# Nanobody substitutions at a helical surface of phosphoribosyl-ATP pyrophosphatase

The target was a bacterial phosphoribosyl-ATP pyrophosphatase, an enzyme of histidine biosynthesis. The site lay mainly along its N-terminal helix and the segment that follows.

Target sequence: MHTIFSTLESLIADRLQAAPEASYVASLNAKGLDAILKKIGEESSEVIIAAKNASHDEIVYEACDLIFHLFILLKQQNIPLSDIEKELTRRLGVSGLTEKANRNTN

Starting nanobody, numbered sequentially rather than by an antibody scheme: QLQLVESGGGLVQAGGSLRLSCTASGSTGFMGWFRQGPGKEREFVAVILWSSGSTYYVDSVKGRFTISRDNAKNTLYLQMNSLKSEDTAVYYCAADNPGEKFGYAYWGKGTRVTVSS

Predicted starting complex, target first:
């Protein structure tokens, strides 16, 4: 499936191939997993602040920053976006009739 | 500082074709086209990732417009086919700064496209 999110995944993959001094993504990755995780925590806090401010535009802006850093983590961990899509599909696809059928087998 | 210069705009009849070009003064991570019609806000048209060549289009232009690039010339193209009057707009070239977060950092001055019926 070709979406704006799959385009973002490809962009992050491309930017990871650049030198750290030439790319924010490569620079962050070169600092290591803990630096990426710190950014995710920071952007999550910015989403909370934006929501407390009741600002539509700030919420959108900070949510996009959070998504961006989540996708950096996924790429660094070699987790394709399709794995996330598959899990979300599983949750939606099993929530109705299938969830009832599988209740006694899990 | 990255500079972007668009060219190729003009007057064309509905159903016709036009190719826009945008020359960049240096390297970027992705480049795209936006457009602004009379009395409207600027809207996204298409983007291409510079290294991979991956593309994304707004639905209204899919199948009619093709974004492409020439890495050697640092030039972005937009081939516009089957033009409609609603495609009338000033078209802007845009590019990211890979050293910053995700987003367009540089913009051209625009080139005008007028589609007559």
């Amino acid at each position: 499936m070709h979406t704006i999110f799959s385009t973002l995944e490809s962009l992050i993959a491309d930017r990871l191939q650049a030198a750290p001094e030439a790319s924010y993504v490569a620079s962050l990755n070169a600092k290591g997993l803990d630096a990426i995780l710190k950014k995710i925590g920071e952007e999550s806090s910015e989403v909370i602040i934006a929501a407390k401010n009741a600002s539509h535009d700030e919420i959108v802006y900070e949510a996009c920053d959070l998504i961006f850093h989540l996708f950096i983590l996924l790429k660094q961990q070699n987790i394709p976006l399709s794995d996330i899509e598959k899990e979300l599909t599983r949750r939606l696809g099993v929530s109705g009739l299938t969830e009832k059928a599988n209740r006694n087998t899990n | 500082q990255l500079q972007l210069v668009e060219s190729g705009g003009g007057l064309v009849q509905a159903g016709g074709s036009l190719r826009l070009s945008c020359t960049a003064s240096g390297s970027t991570g992705f480049m795209g086209w936006f457009r602004q019609g009379p009395g409207k806000e600027r809207e996204f048209v298409a983007v291409i990732l510079w290294s991979s060549g991956s593309t994304y289009y707004v639905d209204s232009v899919k199948g009619r417009f093709t974004i492409s690039r020439d890495n050697a010339k640092n030039t972005l193209y937009l081939q516009m086919n089957s033009l409609k009057s609603e495609d009338t707009a000033v078209y802007y070239c845009a590019a990211d700064n890979p050293g910053e977060k995700f987003g367009y950092a540089y913009w051209g001055k625009g080139t005008r496209v007028t589609v007559s019926s």

All structures were computed, and every effect rests on a prediction model's interface score rather than a measurement. Each candidate was made from and compared with the incumbent, the best design at that point. Substitutions always refer to the binder.

## The N-terminal helix and adjoining surface

Candidate 1 combined F30M and L49N. Binder F30 had rested on target L11, and L49 on target T7, S10 and L11. Predicted affinity fell, and the starting design remained the incumbent. The variant could not be placed reliably on the target. Losing an aromatic ring and a leucine together may have removed nonpolar cover from L11.

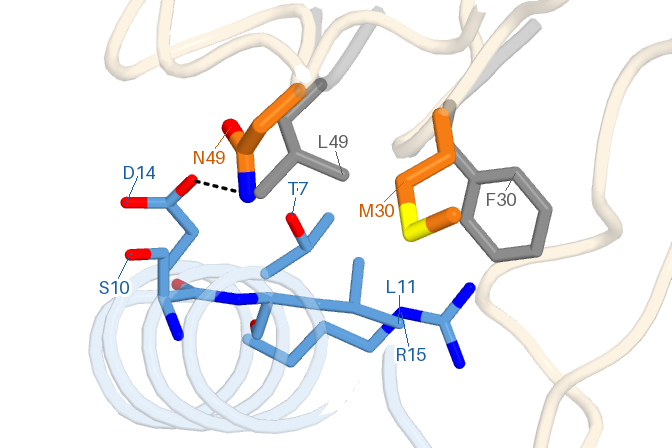
L49N and F30M near target T7, S10 and L11, with old side chains in gray, new ones in orange and target residues in blue. These views use one predicted model apiece and draw its polar contacts as dashes; some don't hold up in repeat predictions, and the text doesn't count them.

Candidate 2 carried G99R and F102I. The glycine had grazed target A22, S23 and Y24, while the phenylalanine lay against target L8, L11 and F68. This candidate outperformed the start in silico and became the incumbent. Binder R99 leaned on target A22 and hydrogen-bonded to the E21 backbone, I102 retained target L11 and F68, and binder K101 gained contact with F68. The arginine's reach, a better fit of the smaller isoleucine, or both could have helped.

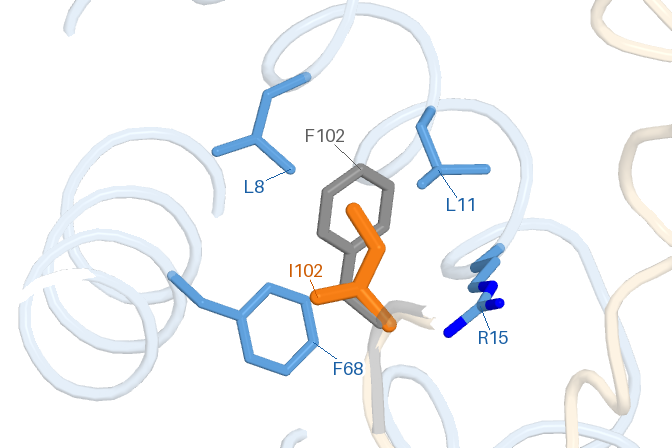
F102I beside target L8, L11, R15 and F68.

Candidate 3 introduced G29S, where the glycine had no consistent partner, and S51R, where the serine only brushed target D14. The modelled interaction got much stronger, and both substitutions were carried forward. Binder S29 hydrogen-bonded to target R15, R51 lay along target D14 and Q17, and binder S52 gained a backbone hydrogen bond to D14. Two nearly idle positions now engaged the polar end of the helix, which probably accounted for the gain.

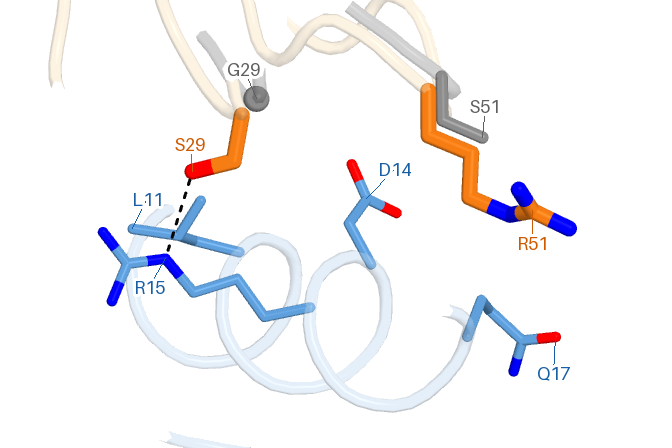
S51R and G29S with target D14, R15 and Q17.

In candidate 4, F30V and L49M replaced two side chains covering target L11, of which the leucine also touched T7 and S10. The result was far inferior by the score. Both replacements still reached L11, but M49 missed S10, and the hydrogen bonds from binder S29 to target R15 and from the binder S52 backbone to target D14 disappeared. Shape over L11 may therefore have helped to position the polar contacts nearby.

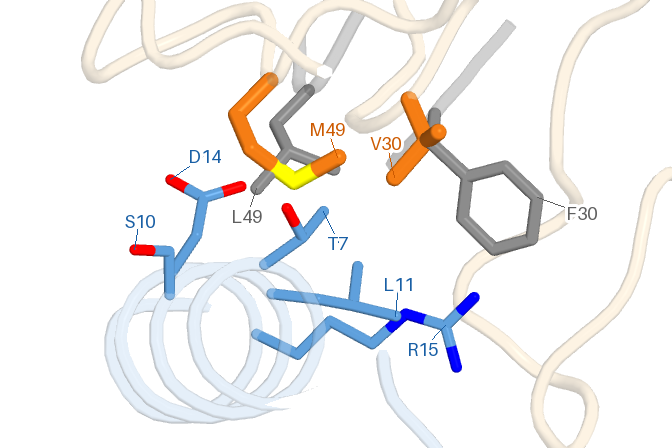
L49M and F30V facing target T7, S10, L11, D14 and R15.

Candidate 5 paired S29I with F30Y, altering the serine bonded to target R15 and the ring on target L11. Predicted affinity fell sharply. I29 lay against target D14 and R15 but had no hydroxyl to offer. Y30 stayed on L11, while binder L49 lost target T7, and binder R51 and the S52 backbone lost D14. The added bulk plausibly displaced these neighbours from the helix.

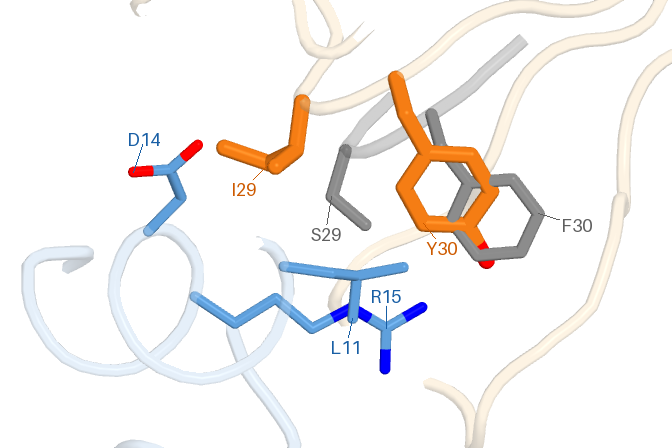
S29I and F30Y next to target L11, D14 and R15.

## The surface around target R15, Y24 and F68

Candidate 6 comprised T28S, S54V, E100R and K101P. Binder T28 had no stable contact, S54 skimmed target S10, and E100 made a backbone hydrogen bond to target R15. K101 also bonded to R15 through its backbone, touched target Y24, F68 and H69, and formed salt bridges with target E43 and D65 close to the like-charged K39. The candidate was superior by the score and became the incumbent.

V54 now rested on target S10, R100 preserved the backbone bond, and S28 remained unengaged. P101 kept Y24 and F68 while giving up the lysine's other contacts, and binder I102 lost a contact with target L8 that came and went between models. The salt bridges were thus dispensable in this combination. Proline may have stiffened the loop and removed repulsion from K39, although the valine's packing or the charge reversal at position 100 could also have contributed.

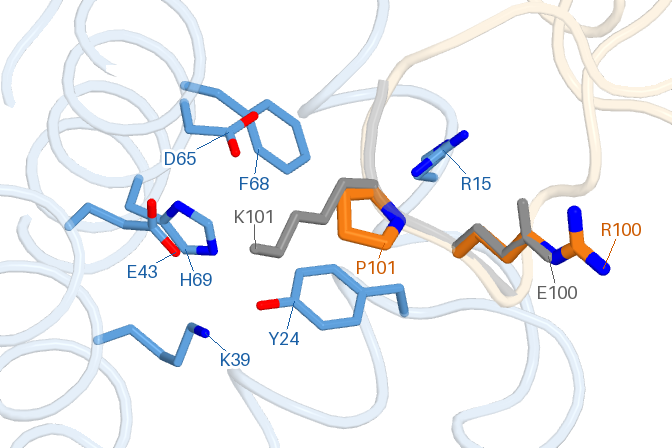
K101P and E100R among target R15, Y24, K39, E43, D65 and F68.

Candidate 7 restored three starting residues through S29G, R51S and R99G, and added Y104F. Binder S29 had bonded to target R15, R51 had touched target D14 and Q17, and R99 target A22, whereas Y104 had no regular partner. It underperformed by a wide margin in silico. The bond from position 29 and the Q17 contact were gone, and G99 made only glancing contacts. These losses probably outweighed a new contact between binder Y56 and target T7.

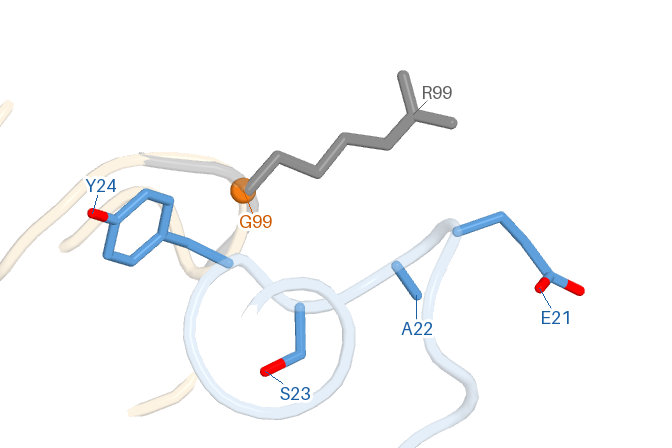
R99G opposite target E21, A22, S23 and Y24.

Candidate 8 contained R51N and P98Q. The arginine had lain on target D14 and Q17, and the proline shared a main-chain hydrogen bond with target Y24. The modelled interaction got much weaker. Q98 kept that bond and added contacts with target R15 and S23, but N51 scarcely reached D14. Shorter reach at position 51 or lost rigidity at 98 may have been responsible.

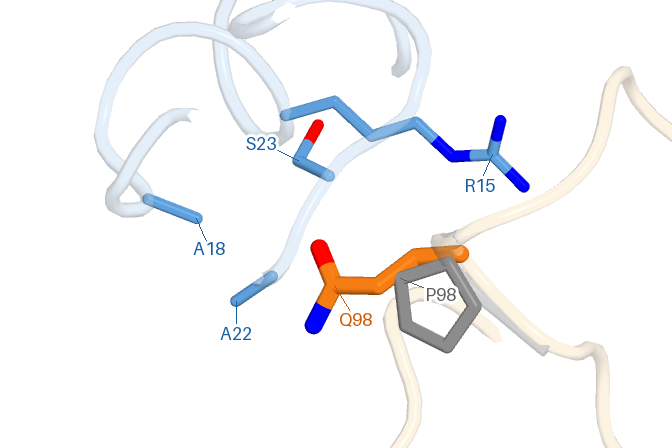
P98Q with target R15, A18, A22 and S23.

R99S and P101V made up candidate 9, replacing residues that rested on target A22 and on target Y24 and F68, respectively. Predicted affinity fell. V101 kept both aromatic partners and binder I102 regained target L8, but S99 only brushed the stretch from target E21 to Y24. Weaker A22 packing or a more flexible loop could explain the decline.

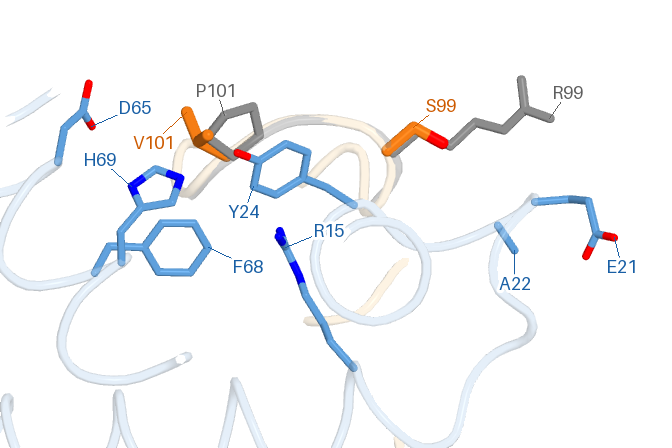
P101V and R99S near target E21, A22, Y24 and F68.

Candidate 10 introduced charges through S29D and P101R, at the serine bonded to target R15 and the proline on target Y24 and F68. By the score, it was far inferior to the incumbent. D29 formed a salt bridge with R15, and R101 bridged to target E43 and D65, but the arginine also approached target K39 and left Y24. The new ion pairs may not have repaid the cost of stripping water from charged groups and loosening the loop.

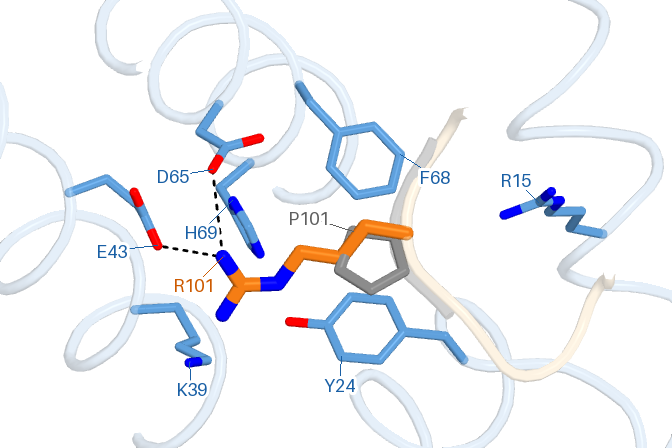
P101R among target Y24, K39, E43, D65, F68 and H69.

Candidate 11 joined N97W, at a residue in marginal contact with target R15, to P101D, at the proline against target Y24 and F68. It underperformed heavily in silico, and no dependable binding geometry emerged. A carboxylate would be expected to suit this aromatic patch and its acidic neighbours poorly, and the tryptophan may have been too large.

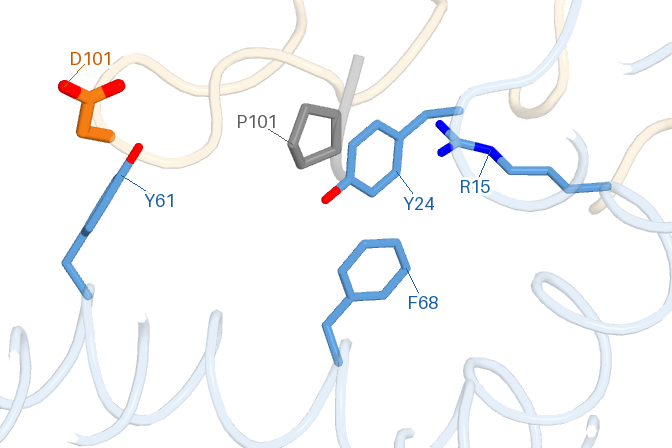
P101D overlaid on the incumbent's pose, with target R15, Y24, Y61 and F68.

Candidate 12 carried V54S, N97G, R99G and I102F. In order, the replaced residues had touched target S10, R15 (lightly), A22, and both L11 and F68. Predicted affinity fell steeply, and the binder's placement became uncertain. Three substitutions undid parts of earlier gains, and two glycines in one loop may have made it too mobile.

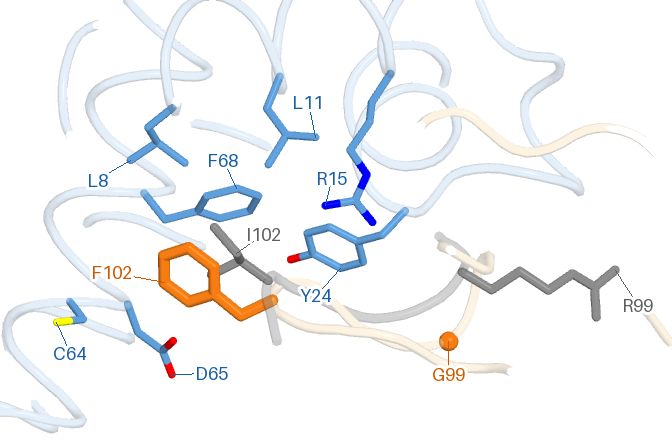
I102F and R99G with target L8, L11, Y24 and F68.

## The helix face from target T3 to R15

Candidate 13 combined S29Y, L49R, R99S and R100L. Binder S29 and the R100 backbone had bonded to target R15, L49 had covered target T7, S10 and L11, and R99 had touched target A22. The modelled interaction became far weaker, with no trustworthy pose from which to read contacts. A charge over L11 and a bulky ring beside R15 were both plausible liabilities.

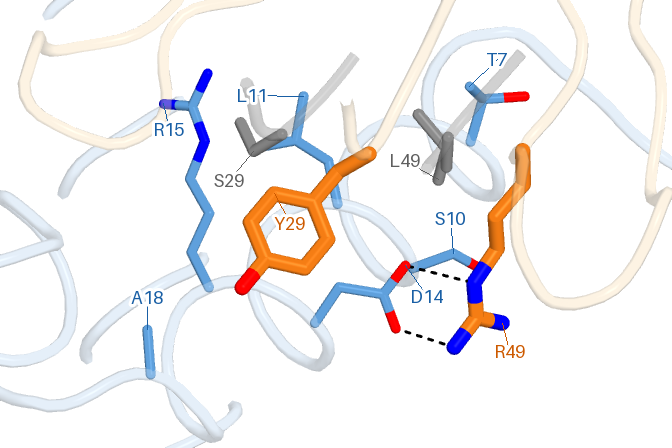
L49R and S29Y along target T7, S10, L11, D14 and R15.

In candidate 14, L49I altered the leucine on target T7, S10 and L11, and P101A the proline on target Y24 and F68. It proved markedly inferior by the score. I49 kept all three partners and added target D14, and binder S52 gained a hydrogen bond to target S10, but A101 lost Y24. Removal of the proline ring was a possible cause, although isoleucine's branching near the backbone could also have mattered.

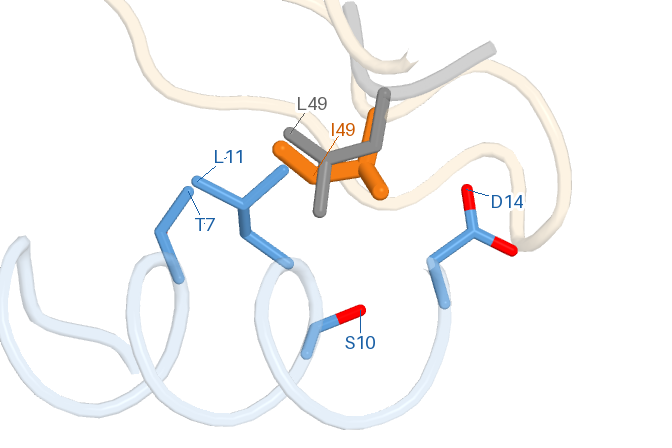
L49I against target T7, S10, L11 and D14.

Candidate 15 applied S29R and R100A to two residues hydrogen-bonded to target R15, the latter through its backbone. Predicted affinity fell a long way, and the complex could not be modelled with confidence. An arginine at position 29 may have crowded and repelled R15. Alanine could in principle retain a backbone bond, but its effect was not isolated.

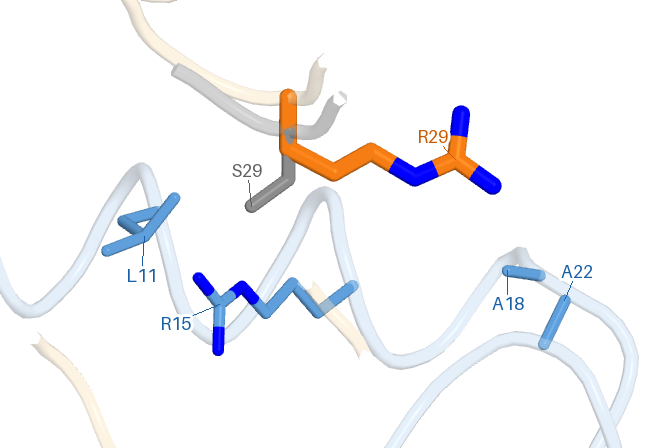
S29R beside target L11, R15, A18 and A22.

Candidate 16 paired L49I, at the contact with target T7, S10 and L11, with Y56T, at a ring lying on target T3 and I4. It greatly underperformed the incumbent in silico. I49 exchanged S10 for target D14, and T56 hydrogen-bonded to T7 while losing T3 and I4. The small polar residue probably could not replace the ring's packing, though L49I, shared with candidate 14, also remained suspect.

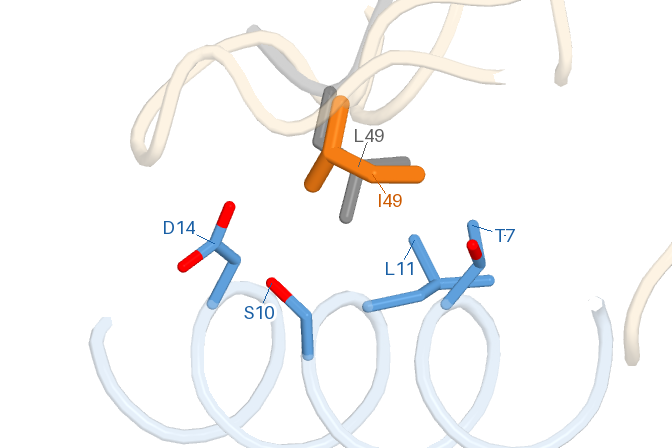
L49I with target T7, S10, L11 and D14.

## The complete interface

Candidate 6 was the best design overall, with predicted affinity far above that of the start. It carried T28S, G29S, S51R, S54V, G99R, E100R, K101P and F102I.

Final sequence: QLQLVESGGGLVQAGGSLRLSCTASGSSSFMGWFRQGPGKEREFVAVILWRSGVTYYVDSVKGRFTISRDNAKNTLYLQMNSLKSEDTAVYYCAADNPRRPIGYAYWGKGTRVTVSS

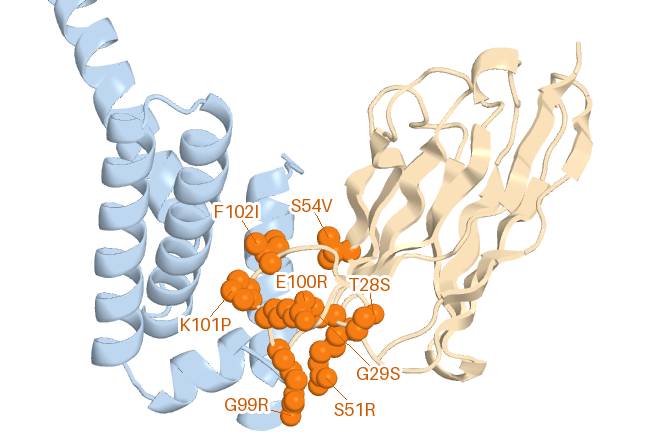
The final complex, with the target in pale blue, the binder in pale orange and side chains that differ from the start as orange spheres.

The predictions favored closely fitted nonpolar cover of target L11 by binder F30, L49 and I102, extended by V54 on target S10 and the aromatic Y56 on target T3 and I4. At the polar end of the helix, they favored a small hydrogen-bonding serine at binder position 29 for target R15 and a long arginine at 51 for target D14 and Q17. Binder S52 hydrogen-bonded to D14, binder D96 formed a salt bridge with R15, and the binder T55 backbone bonded to target H2, but these were never varied. In the binder's long loop, the preferred arrangement placed P98 and P101 at target Y24, P101 and I102 on target F68, R99 on target A22, and the R100 backbone at target R15.

Because substitutions always came in groups, these individual preferences remain inferences. The predictions disfavored combinations that put bulk or charge at binder position 29, reshaped 30 or 49 even conservatively, shortened 51, 56 or 99, or replaced either loop proline. They favored preserving the fit and hydrogen bonds along the helix over adding salt bridges at their expense.